Researcher: The target is a DUF4404 family protein: MADPELRQLLKDLHESLEDTRELDPETRALVHELDEDIHRLVAPEEETGADDIESARDKARELQARFQAEHPVAERFFREIVEVLSKVGI

The starting minibinder is: MSKEIKKERILIRAVLVIFNARIMIDELASKQGMSEEEVRREREKAFNEAIEEADREIKEVDNN

Here is the predicted structure of the unmutated complex.
């Protein structure tokens, strides 16, 4: 069950996320792009294809790798995104 | 798409909305010299608004 776990991760991220000005611009752009991708995937009026899901998953994997060493809560969040997107897109 | 997967996507997006709002608030704080108390208040406001919106969207999924 991902719903209760995702809610807890959301609270953990909110409490643990430090000053985001230290993130490099490329990382910040990826978060913004992934947000836009997920927004489209949630919006029922738009048709989503396997390529859209794969693109979002690739961004989440990249973000996971960028956070792996110093930001374990953020790394875990992006890992959860990859898992959620894998449930639908294959 | 199953209702459970739709709800998971809504929650994932809520986290991303909060993350992006944090980035925007922190950048604004640098530009306008917001106090730490004001920054914390805006971060908490953005968190609460994203959760409330996600909960409304989740209820809509259950009603359809």
């Amino acid at each position: 069950m991902a719903d209760p776990e995702l809610r807890q991760l959301l609270k953990d991220l909110h409490e643990s996320l430090e000053d985001t000005r230290e993130l490099d611009p490329e990382t910040r752009a990826l978060v913004h792009e992934l947000d836009e991708d997920i927004h489209r995937l949630v919006a029922p009026e738009e048709e989503t294809g396997a390529d859209d899901i794969e693109s979002a998953r690739d961004k989440a994997r990249e973000l996971q790798a960028r956070f792996q060493a110093e930001h374990p809560v953020a790394e875990r969040f992006f890992r959860e995104i990859v898992e959620v997107l894998s449930k639908v897109g294959i | 798409m199953s209702k459970e997967i739709k709800k998971e996507r809504i929650l994932i997006r809520a986290v991303l909305v909060i993350f992006n709002a944090r980035i925007m608030i922190d950048e604004l704080a640098s530009k306008q010299g917001m106090s730490e108390e004001e920054v914390r208040r805006e971060r908490e406001k953005a968190f609460n608004e994203a959760i409330e919106e996600a909960d409304r969207e989740i209820k809509e999924v259950d009603n359809n």

Modeller: Every structure and outcome here is a computed prediction, with nothing measured in a lab.

Researcher: Binder D26 hydrogen-bonds to target T20 and touches R21, but sits near the like-charged D19. Does D26->S damage the interface?

Modeller: Yes, predicted binding suffers, and no reliable pose emerges. Serine may be too short to keep the T20 bonds.

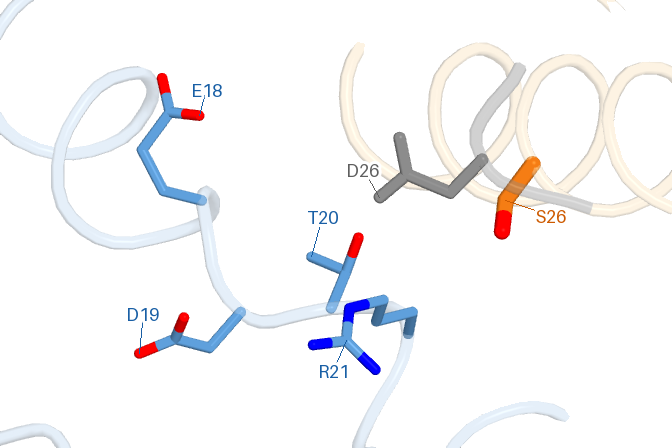
D26->S, with the old side chain gray, the new one orange, and target D19, T20 and R21 blue. Each close-up shows one of several predicted models, with close polar atoms joined by dashes; the text counts only contacts that most of the models share.

Researcher: Binder R13 salt-bridges to target D35 and contacts I38 and H39, while binder F47 lies against target L10, K11 and H14. Is R13->I with F47->E stronger or weaker?

Modeller: Weaker in the prediction, with an uncertain pose. Losing either the salt bridge or the aromatic packing could be responsible.

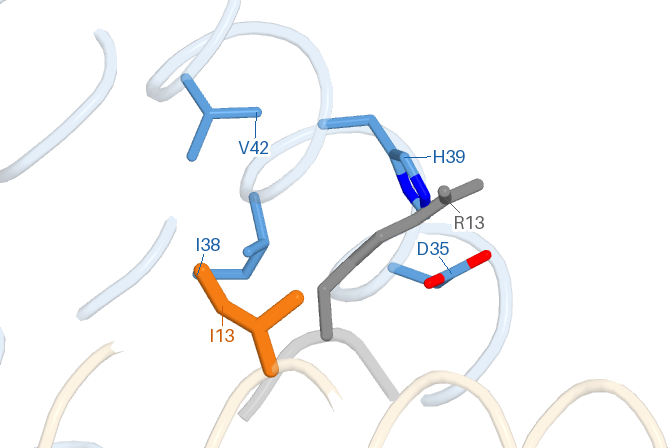
R13->I beside target D35, I38 and H39.

Researcher: Binder K6 has no steady contact, and R43 only grazes target H14 and D19. Would K6->R with R43->Q make a stronger or weaker binder?

Modeller: Stronger, as modelled, so this becomes the parent sequence. Neither new residue makes a firm contact, though binder I10, I12 and V15 gain packing on target V42, F77 and L13, respectively. The helix may settle better, but neither mutation can be credited alone.

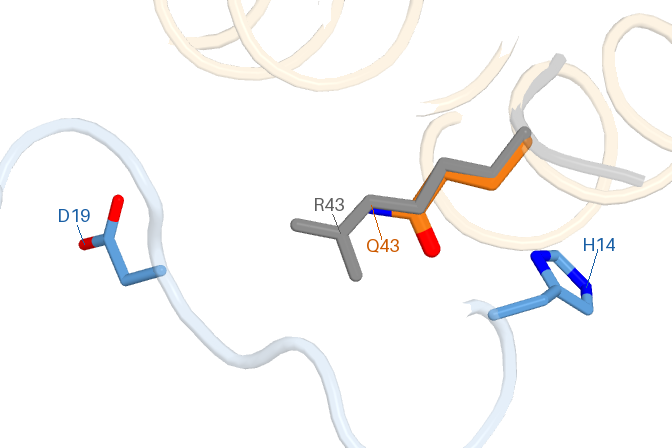
R43->Q near target H14 and D19.

Researcher: Binder I23 rests against target T20 and R28. Would I23->F make the binder better?

Modeller: Probably not; the prediction is far worse, with no dependable pose. The ring may be too bulky here.

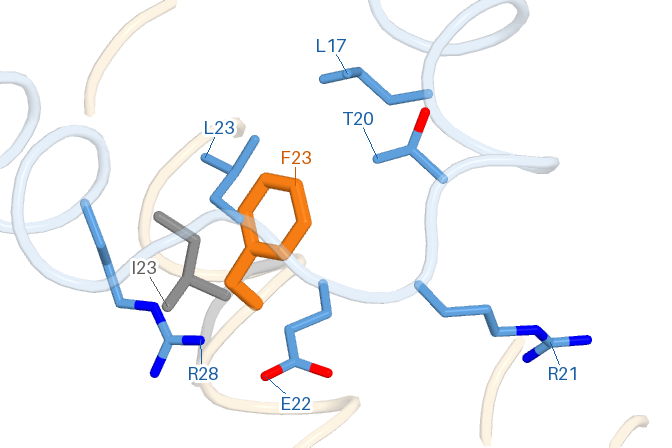
I23->F among target T20, L23 and R28.

Researcher: Binder S30 hydrogen-bonds to target R21. Is the S30->E variant a poorer binder than the parent sequence?

Modeller: No, it is predicted to be equivalent, so S30 stays. Glutamate forms a salt bridge with R21, perhaps offset by binder D26 losing its backbone bond to that arginine.

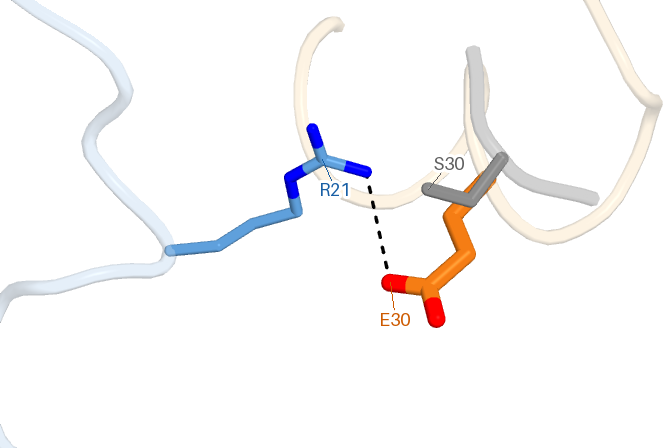
S30->E beside target R21.

Researcher: Binder I12 nestles among target L6, I38, F77, I81 and V84. Does I12->M give the target a stronger partner?

Modeller: No, a far weaker one is predicted, and it cannot be placed confidently. This hydrophobic pocket may prefer a compact, branched side chain to a long, flexible one.

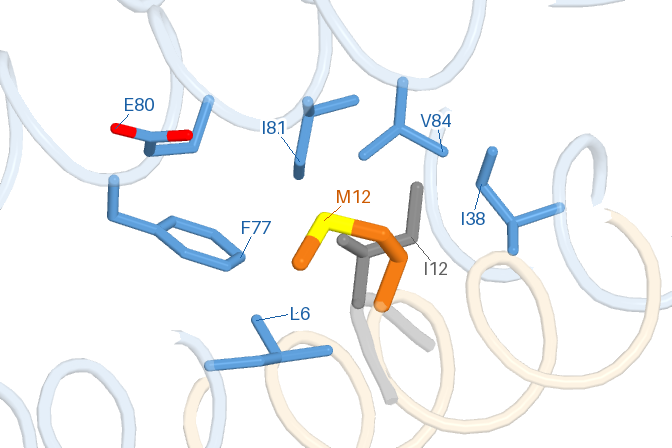
I12->M among target I38, F77, I81 and V84.

Researcher: Binder R9 only brushes target I38, V42, V84 and their neighbours. Does R9->L damage the interface?

Modeller: No, predicted binding improves greatly, and L9 joins the parent sequence. Leucine packs against all three, probably suiting this nonpolar patch better than a charge does. The gain comes despite binder R13 losing its hydrogen bond to target H39.

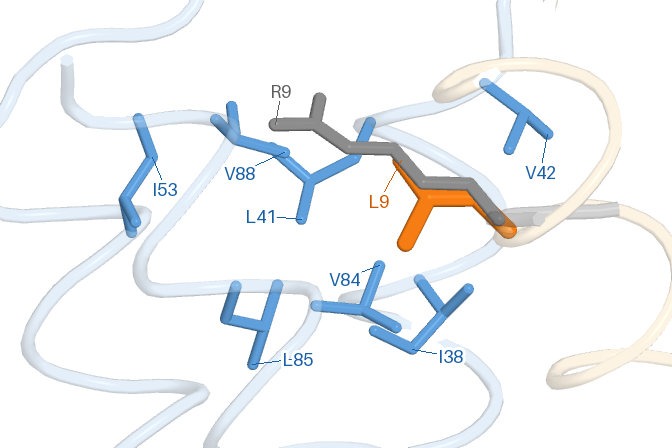
R9->L among target I38, V42 and V84.

Researcher: Binder I58, on the second helix, scarcely reaches target R7. Is I58->K stronger or weaker?

Modeller: Weaker, by prediction. Lysine gains a salt bridge with target D3 but brings positive charge close to R7, and that repulsion may outweigh the gain.

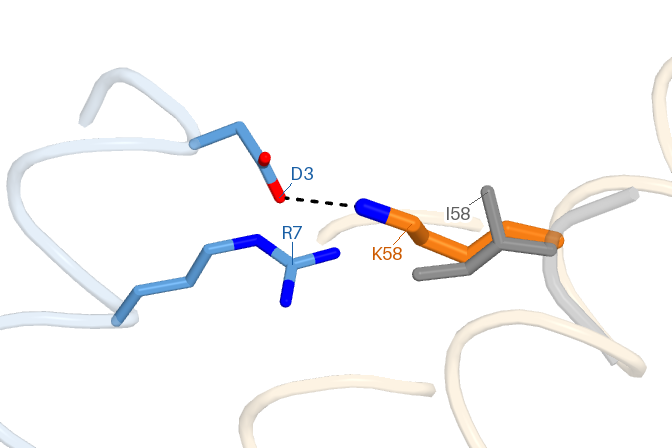
I58->K near target D3 and R7.

Researcher: Binder E8 salt-bridges to target K87, touches V84 and bonds to the M1 backbone. Would you call E8->Q a stronger or weaker binder?

Modeller: Neither; computed binding is comparable, and E8 stays. Glutamine lies against target L6 and V84 without the salt bridge, suggesting that the charge pair is dispensable.

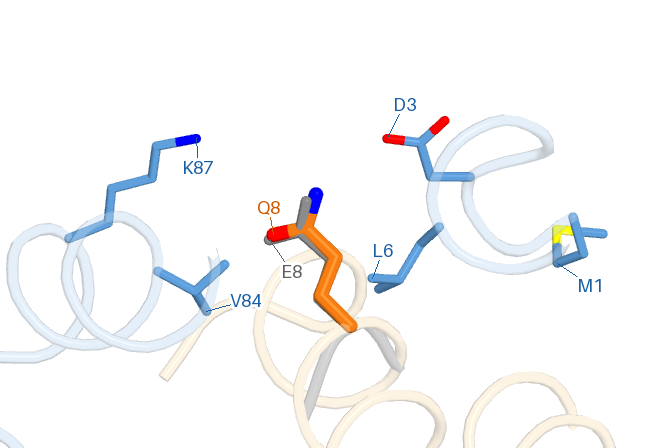
E8->Q beside target L6, V84 and K87.

Researcher: Binder L16 contacts target L34, D35, I38, F77, F78 and I81. Binder R22 bonds to the backbone of target L17 and E18. Would L16->Y with R22->Q improve the binder?

Modeller: Probably not; it is modelled as far worse. Tyrosine keeps most of the packing and bonds to the backbone of target V31, but glutamine loses both backbone bonds, and binder L9 leaves target I38 and V42. Crowding by tyrosine and the lost bonds could both contribute.

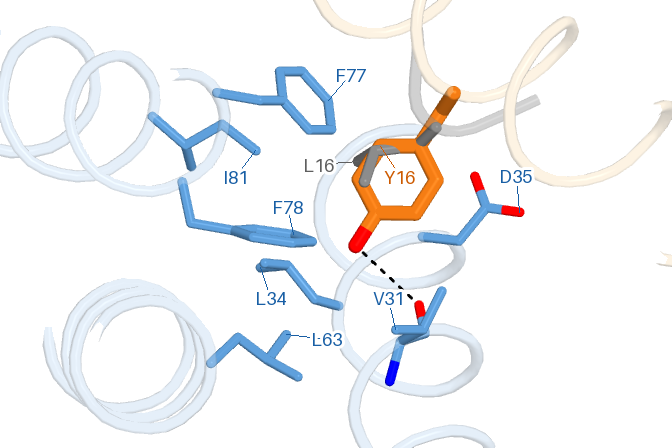
L16->Y among target V31, L34, F77 and F78.

Researcher: Binder A14 lightly touches target L10. Is the A14->G variant a poorer binder?

Modeller: Yes, it is expected to be poorer. Glycine makes no steady contact. So small a contact change explains little, but glycine may destabilize the helix.

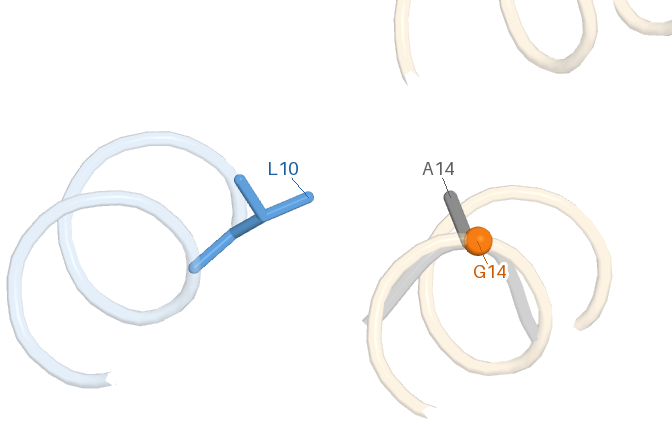
A14->G near target L10.

Researcher: Binder D26 bonds to target T20 and, through a backbone hydrogen bond, to R21. Does D26->P make a stronger partner?

Modeller: No, a far weaker one in the prediction. Proline touches T20 but makes none of those bonds, and binder R13 loses its salt bridge with target D35. Proline probably distorts the helix as well.

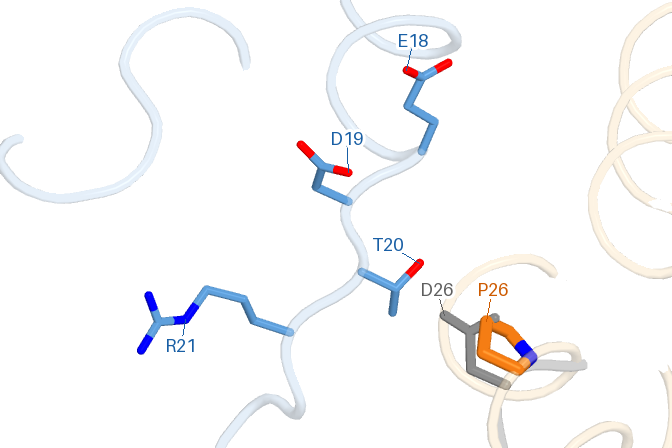
D26->P beside target D19, T20 and R21.

Researcher: Binder I18 leans on target L10. Does I18->F harm the interface?

Modeller: No, predicted binding holds, though I18 stays in the parent sequence. The ring keeps L10 and adds target H14, but other contacts go, including binder E44's hydrogen bond to H14. The changes may cancel.

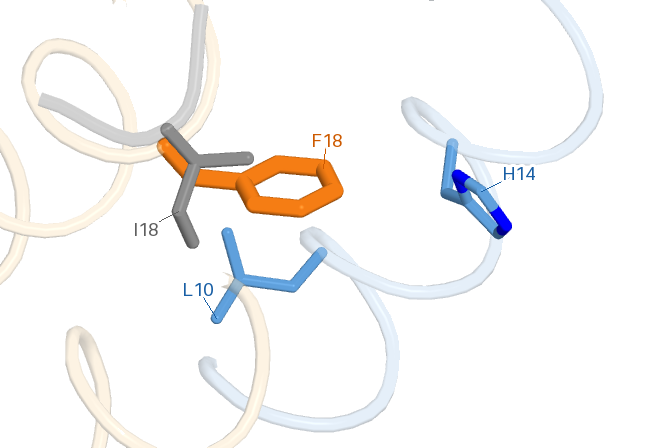
I18->F beside target L10 and H14.

Researcher: Binder R22 bonds to the target's loop backbone at L17 and E18 and touches T20. Is R22->N stronger or weaker?

Modeller: Much weaker, as computed. Asparagine only skims target H14, L17 and T20, and is probably too short to bond to that backbone.

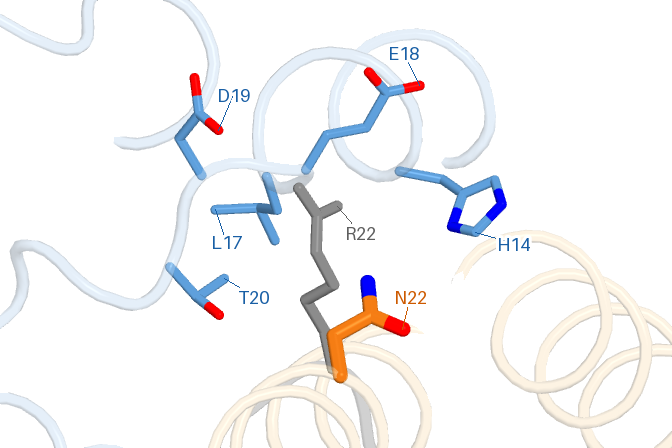
R22->N near target L17, E18 and T20.

Researcher: If R22->Q replaces that same loop-binding arginine, with no other mutation, is the result stronger or weaker?

Modeller: Predicted binding is weaker. Glutamine also misses the backbone bonds, so arginine's reach and hydrogen-bond donors seem important. The drop is smaller than when L16->Y accompanies it, suggesting that tyrosine does harm of its own.

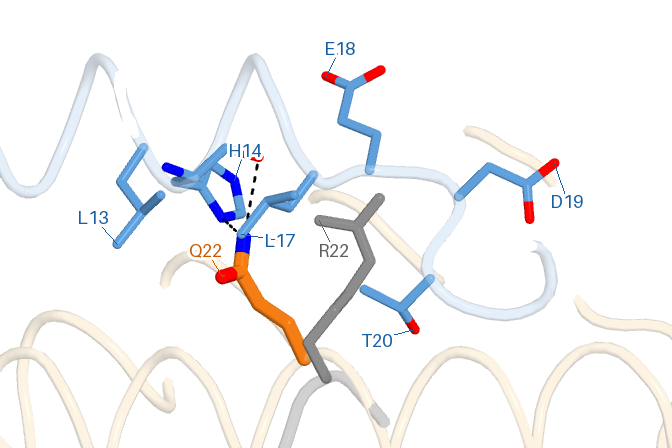
R22->Q near target H14, L17 and E18.

Researcher: Back at binder I18, against target L10, would I18->M make the binder better?

Modeller: Probably, yes; the prediction improves, and M18 enters the parent sequence. Methionine trades L10 for target L13 and H14. Its flexibility may let it fit there without disturbing neighbouring contacts as phenylalanine does.

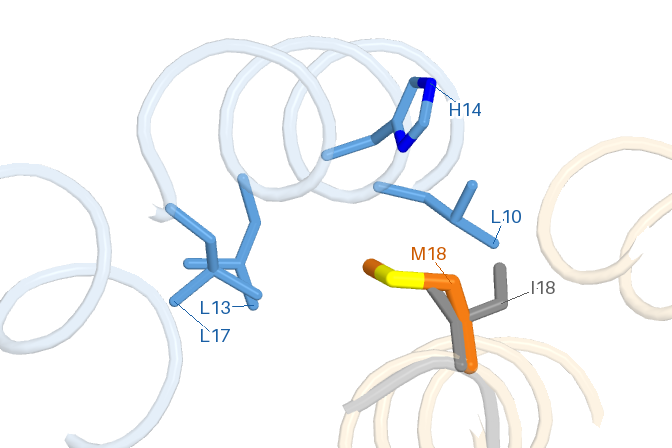
I18->M among target L10, L13 and H14.

Researcher: Binder S30 bonds to target R21, and binder D55 salt-bridges to target R7. Is S30->D with D55->L poorer than the parent sequence?

Modeller: Yes, modelled binding is poorer. Aspartate pairs with R21, but leucine hardly reaches R7, and binder L11 loses that contact too. Losing the R7 salt bridge is a plausible cause, though neither mutation is isolated.

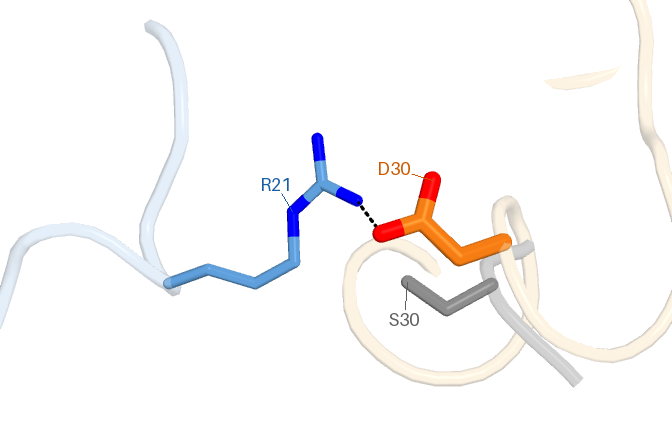
S30->D beside target R21.

Researcher: Binder E8 contacts target L6, V84 and K87, while binder F47 covers target L10, K11 and H14. Does E8->W with F47->N give a stronger partner?

Modeller: No, a far weaker one is expected. Tryptophan merely grazes target E5, and asparagine has no lasting contact. Both positions lose their packing, so either or both may account for the drop.

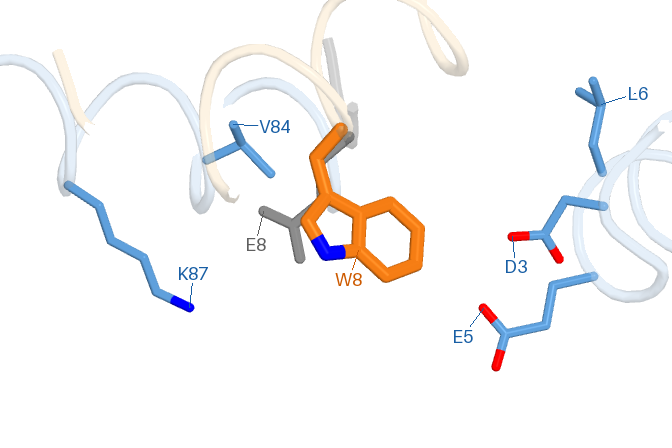
E8->W near target E5, L6, V84 and K87.

Researcher: Binder I12 now sits against target I38, F77, I81 and V84. Does I12->V damage the interface?

Modeller: No, binding is predicted to hold, and I12 stays. Valine keeps only I81, so the contacts don't explain the tolerance. Its branched shape, which methionine lacks, may be what counts.

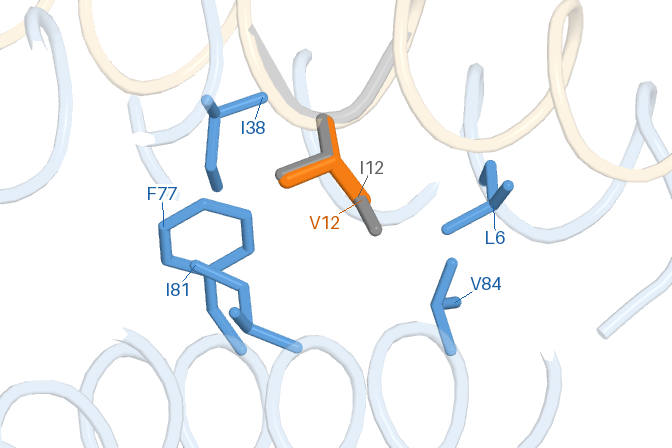
I12->V among target I38, F77, I81 and V84.

Researcher: Which design ranks best overall?

Modeller: The one carrying K6->R, R9->L, I18->M and R43->Q, which has a confidently modelled interface and is predicted to bind far better than the start: MSKEIRKELILIRAVLVMFNARIMIDELASKQGMSEEEVRREQEKAFNEAIEEADREIKEVDNN

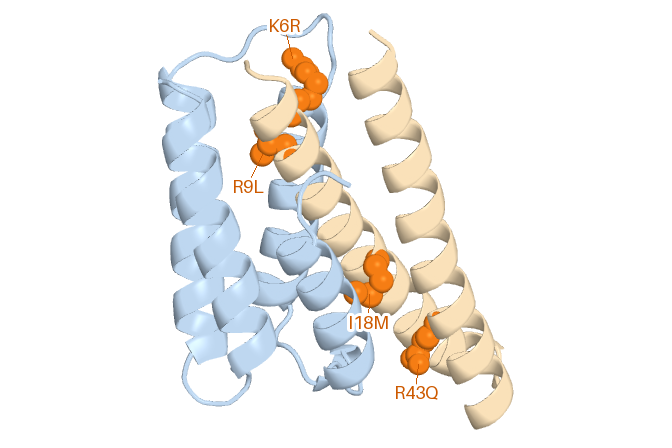
The final complex, with the target pale blue, the binder pale orange and side chains that differ from the start as orange spheres.

Researcher: What does this target want from a binder?

Modeller: The predictions favor a hydrophobic face on the binder's first helix. That means leucine at 9 against target I38, V42 and V84, a compact branched residue at 12, leucine rather than tyrosine at 16, and methionine at 18 against target L13 and H14. Binder V15, F19 and F47 extend this packing, though none is varied alone.

Around that face, they favor binder R22 and D26 hydrogen-bonding to the target's L17 to R21 stretch. Salt bridges from binder R13 and D55 to target D35 and R7 may help, but that evidence comes from paired mutations. Glutamine at binder position 8 and glutamate at 30 are tolerated.

In the binder, the predictions disfavor shorter side chains at 22, serine or proline at 26, glycine at 14, methionine at 12, phenylalanine at 23, and lysine at 58 beside target R7.